The binder covers a mostly helical face of 4a-hydroxytetrahydrobiopterin dehydratase from a Verrucomicrobiales bacterium. This surface joins the target's N-terminal segment and first helix to a helix near its C-terminus, mixing hydrophobic and charged side chains.

Target sequence: MPVKITDDQLPRLLHDHPGWTVEGGQLARVFVFGSYLDGVEFARRVAIEAEALNHHPDIHIGWRKVTLRVSTHSAMAITTLDFDFVERAGAVWAAFAGS

Starting design, a 92-residue minibinder: MSKEELLRELLKRVIKAYKEAGIDVSEEEIRRRFEKHKEEILEKVRKGNSALFSDDHPDYEGEYVWLNAYYAKDSLEPASITVYVFGKRKER

Folding the sequences together gives this model.
Amino acid sequence: MPVKITDDQLPRLLHDHPGWTVEGGQLARVFVFGSYLDGVEFARRVAIEAEALNHHPDIHIGWRKVTLRVSTHSAMAITTLDFDFVERAGAVWAAFAGS
Amino acid sequence: MSKEELLRELLKRVIKAYKEAGIDVSEEEIRRRFEKHKEEILEKVRKGNSALFSDDHPDYEGEYVWLNAYYAKDSLEPASITVYVFGKRKER
């Protein structure tokens, strides 16, 4: 069962996941790529991980950028499940780091 | 990593996380708590999910352990292992 992240826990978790911020009650991060198609491939791999976790971000594919936004709607909050997704997104991003 | 090797690594990180959180629970008690939950930990982690568990503490509230080991497809070793221990000392 996911647990809501409290205000006193959140700063440490954000510190441990650089690039992620809280915007409008969601965890959000912009990923930047050397090409548009690298961004599309990153989004595809992230979607596969979201399916495996059964927890899905909003994915916005822009010009050489991908924005991920995630929260736990059933809890109306950011939860441990959102950070579980953040971990998977980070693992996907490692394959593109330096692109 | 074998099931037993994974459990040993997770326990090691849980002990470290308790110390980093400043939650004064003896290593012996941490081991007992981990053993109590180890079948749930394995079941959750092997399915690609995190494990979350809590135990009563007289001096802390909101205490829980949150851990995961993420495996890339067909990998024998985890791509990441994360462990957090949270809890707030009760007002004296």

All structures and effects here come from computation, and none is confirmed by experiment. Each variant is built on and compared with the working design, the best one up to that point. Edits always name binder residues.

K44R changes a lysine in the binder's second helix that only grazes the target's Met1. In this model, the edit appears to leave binding about the same, and the working design stands. The arginine finds no lasting contact, so this peripheral position probably contributes little.

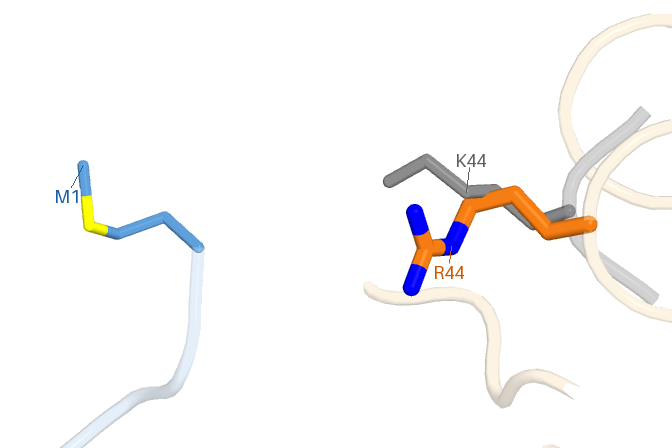
K44R near the target's Met1, with the old side chain gray, the new one orange and target residues blue. Each close-up shows one of several predicted models, with close polar atoms joined by dashes; the text goes by what most predictions agree on, which may be fewer bonds.

Y64F/Y84K replaces two tyrosines. Tyr64 lies against the target's Val3 and Gln9 and hydrogen-bonds to Gln9; Tyr84 rests on its Arg12, Leu13 and Asp16 and hydrogen-bonds to Asp16. The pair produces much looser predicted binding and is dropped. The variant cannot be placed reliably, and either the missing hydroxyl at 64 or the missing ring at 84 could be responsible.

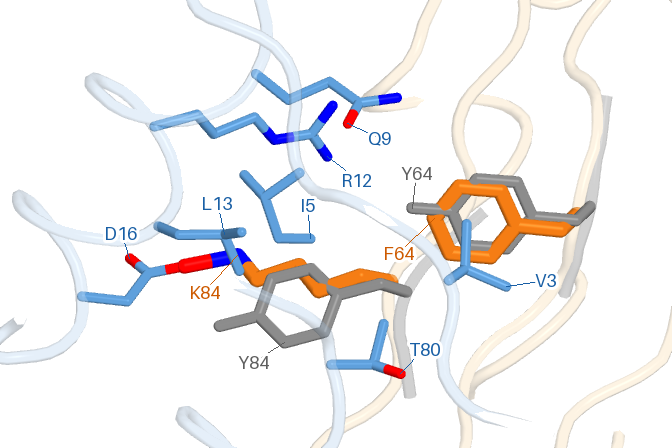
Y64F/Y84K with the target's Val3, Gln9, Leu13 and Asp16.

Y64R changes only the tyrosine that meets the target's Val3 and Gln9. For modelled binding, it is strongly detrimental. Arginine keeps Val3 but loses Gln9, and the binder's Trp66, Thr82 and Tyr84 each shed a contact. A rigid ring here may help seat the whole sheet.

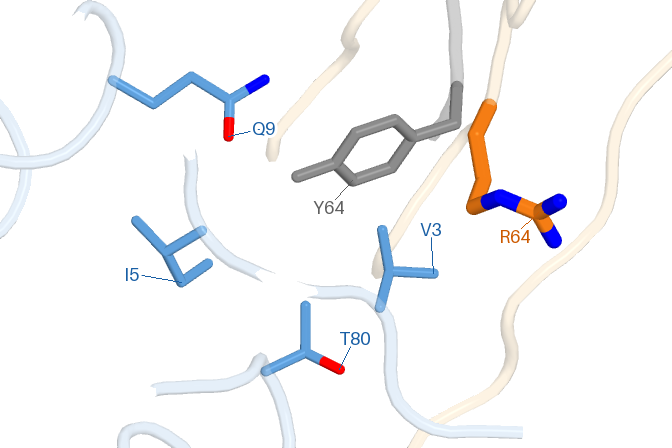
Y64R with the target's Val3, Ile5, Gln9 and Thr80.

L52R replaces a first-strand leucine nestled against the target's Val3 and Thr80. The variant's predicted affinity is far lower. No dependable arrangement emerges, plausibly because a long, charged side chain fits poorly against these small, uncharged neighbors.

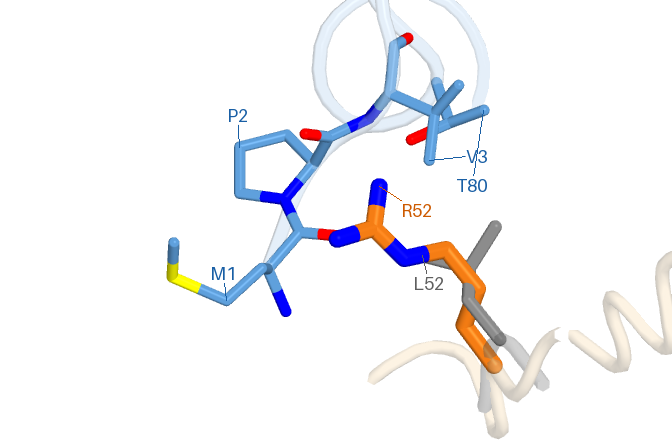
L52R, overlaid on the earlier pose, near the target's Val3 and Thr80.

N68R/T82S alters Asn68, which brushes the target's Asp84, and Thr82, which leans on its Glu87. This binder is expected to bind far less avidly than the working design. Its placement is uncertain, so although arginine might seem suited to this acidic patch, the contacts offer no explanation, and neither edit can be singled out.

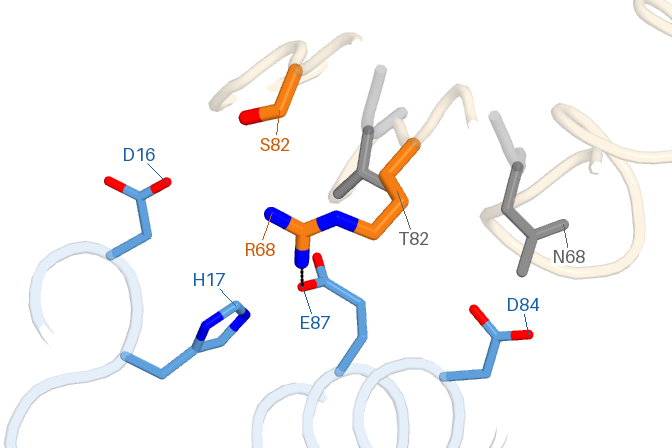
N68R/T82S with the target's Asp84 and Glu87.

Y84R exchanges the tyrosine spanning the target's Arg12, Leu13 and Asp16. In this model, it leaves the binder worse at binding. Arginine forms a salt bridge with Asp16 and still reaches Leu13, but Arg12 is lost, and the binder's Phe86 slips off Leu13. The charge pair apparently cannot replace the ring's broad packing.

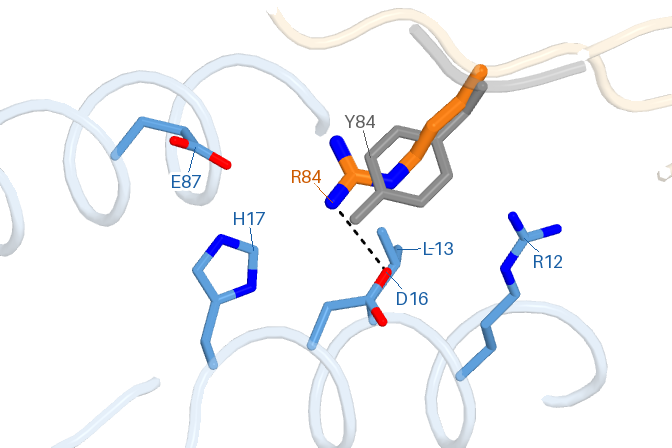
Y84R with the target's Arg12, Leu13 and Asp16.

F86I replaces the third-strand phenylalanine lying on the target's Gln9 and Leu13. It produces much looser computed binding. The model settles on no clear complex, which suggests that hydrophobicity alone is insufficient and that the ring's flat shape and reach matter.

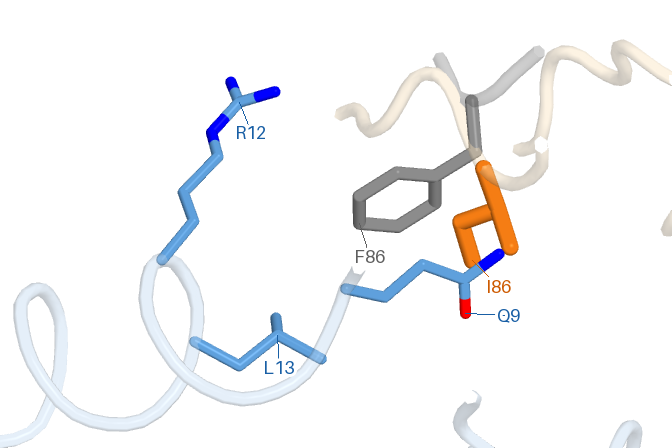
F86I, overlaid on the earlier pose, near the target's Gln9, Arg12 and Leu13.

Y84R/F86Y changes both rings that cover the target's Leu13. For predicted binding, the combination is highly detrimental, and no reliable geometry results. Since Y84R alone costs less, even an added hydroxyl at 86 seems unwelcome, at least beside that arginine.

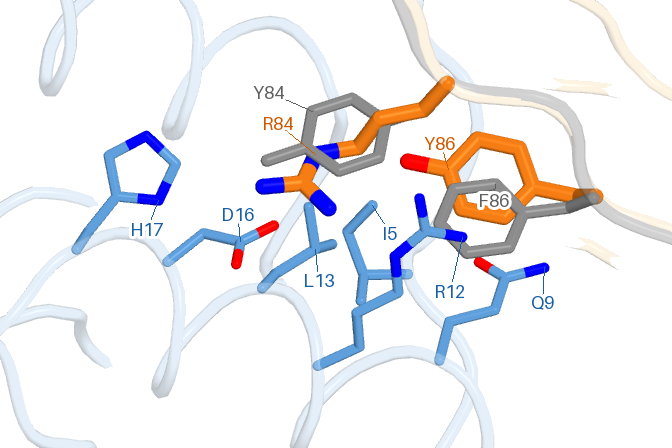
Y84R/F86Y, overlaid on the earlier pose, near the target's Gln9, Leu13 and Asp16.

G48D adds a side chain to a loop glycine whose backbone hydrogen-bonds to the target's Arg88. The variant's computed affinity is much lower. That bond survives, but the binder's Trp66 loses the target's Ile5 and its Tyr70 loses Glu49. The loop may need glycine's conformational freedom to keep the binder aligned.

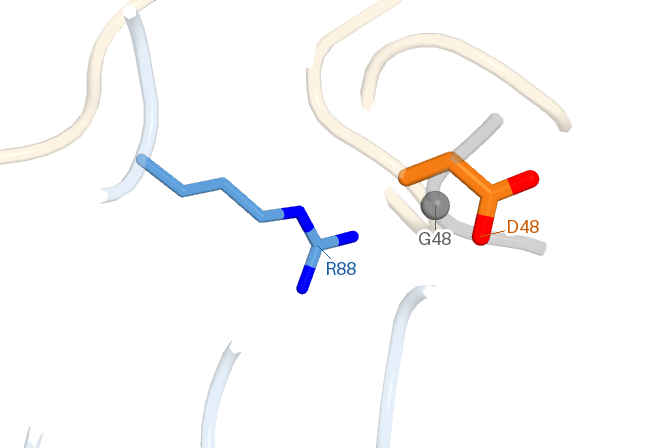
G48D beside the target's Arg88.

E20K/Y70D alters Glu20, a first-helix residue just within reach of the target's Arg12, and Tyr70, which contacts its Glu49, Arg88 and Ala91 and hydrogen-bonds to Glu49. This binder is predicted to bind far less avidly. Its position is unresolved; lysine near Arg12 or aspartate near Glu49 could each bring repulsion.

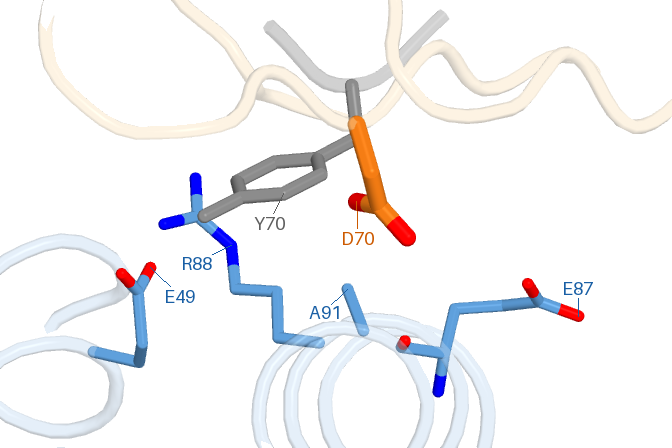
Y70D, overlaid on the earlier pose, near the target's Glu49, Glu87, Arg88 and Ala91.

N49V changes a loop asparagine that skims the target's Leu53. In this model, it appears to improve binding, and the variant becomes the working design. Valine is just as lightly engaged, and the binder's Tyr70 stops packing against the target's Glu49, though their hydrogen bond remains. The contacts do not explain the gain, but a nonpolar group may suit the vicinity of Leu53.

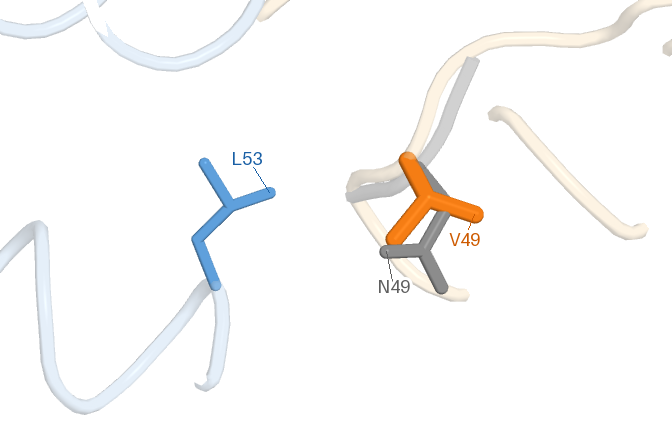
N49V beside the target's Leu53.

Y84R/F86K puts positive charges in place of the two rings on the target's first helix. It produces far looser modelled binding than the working design. No trustworthy complex forms, perhaps because Leu13 loses its cover and both charges sit near the target's Arg12.

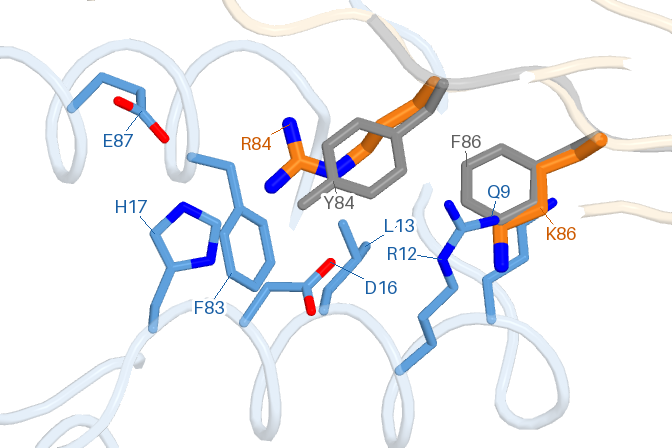
Y84R/F86K, overlaid on the earlier pose, near the target's Arg12, Leu13 and Asp16.

Y84N/F86S swaps those same rings over the target's Leu13 for small polar groups. For predicted binding, this is severely detrimental. The binder cannot be positioned with confidence. With no charge added, lost aromatic surface is the likely cause.

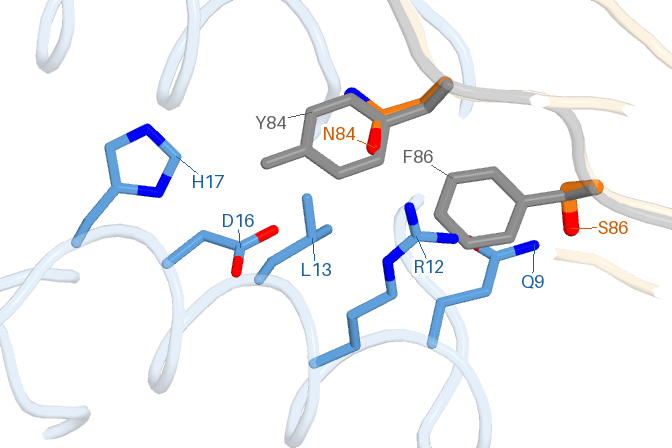
Y84N/F86S, overlaid on the earlier pose, near the target's Gln9, Arg12, Leu13 and Asp16.

L52G removes the side chain that meets the target's Val3 and Thr80. The variant's expected affinity is far lower, and its arrangement is indeterminate. Together with L52R, this suggests a need for nonpolar bulk, though glycine may also destabilize the strand.

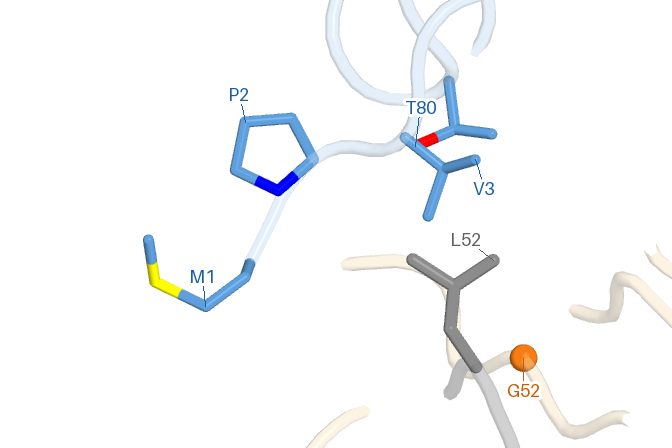
L52G with the target's Val3 and Thr80.

V49L/Y70L alters Val49, at the edge of the target's Leu53, and Tyr70, which hydrogen-bonds to its Glu49 and rests on Arg88 and Ala91. This binder is predicted to bind more avidly and becomes the working design. Leu49 remains marginal, while Leu70 gives up Glu49 and Ala91 to lie along Glu87 and Arg88, probably on their aliphatic stems. The binder's Thr82 takes over from its Ser80 in hydrogen-bonding to Glu87. The contacts change most around position 70, but either edit could supply the gain.

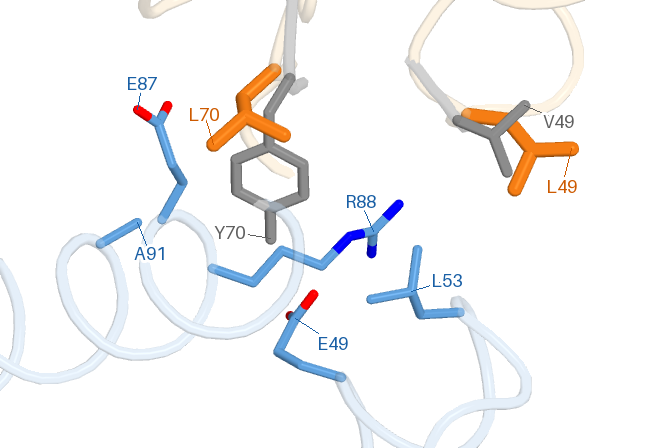
V49L/Y70L with the target's Glu49, Leu53, Glu87 and Arg88.

L70R/Y84Q replaces Leu70, on the target's Glu87 and Arg88, and Tyr84, on its Arg12, Leu13 and Asp16. In this model, the pair leaves the binder much worse at binding and is dropped. No firm placement results; repulsion from Arg88, loss of the ring at 84, or both may be at work.

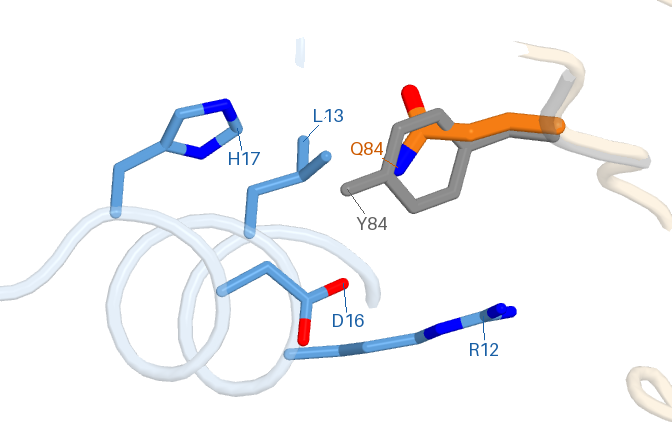
Y84Q, overlaid on the earlier pose, near the target's Arg12, Leu13 and Asp16.

The best design overall carries N49L/Y70L. Its interface is confidently modelled, and its predicted binding is far better than the starting design's.

Final sequence: MSKEELLRELLKRVIKAYKEAGIDVSEEEIRRRFEKHKEEILEKVRKGLSALFSDDHPDYEGEYVWLNALYAKDSLEPASITVYVFGKRKER

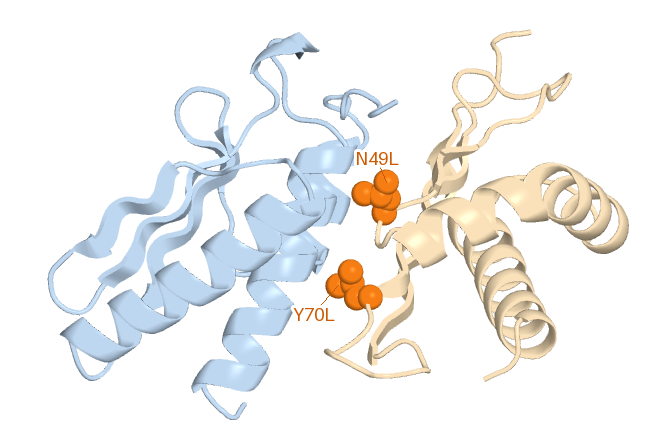
The final complex, with the target pale blue, the binder pale orange and side chains that differ from the start as orange spheres.

The predictions favor an aromatic sheet laid across the target's Val3, Gln9 and Leu13. On the binder, that means tyrosine at 64 and 84, pairing packing with hydrogen bonds to the target's Gln9 and Asp16, phenylalanine at 86, and leucine at 52 against the target's Val3 and Thr80. The binder's Trp66, never edited, sits centrally on the target's Ile5, Leu13, Thr80 and Phe83 and hydrogen-bonds to Asp84.

Around this core, the predictions favor glycine at 48 and nonpolar residues at 49 and 70, with leucine at 70 tested only alongside Leu49. The binder's Ser50, Thr82 and Lys88 make modelled polar contacts with the target's Asp84, Glu87 and Asp8, respectively. The predictions disfavor shrinking the core side chains or trading them for charged ones, even where a salt bridge is available.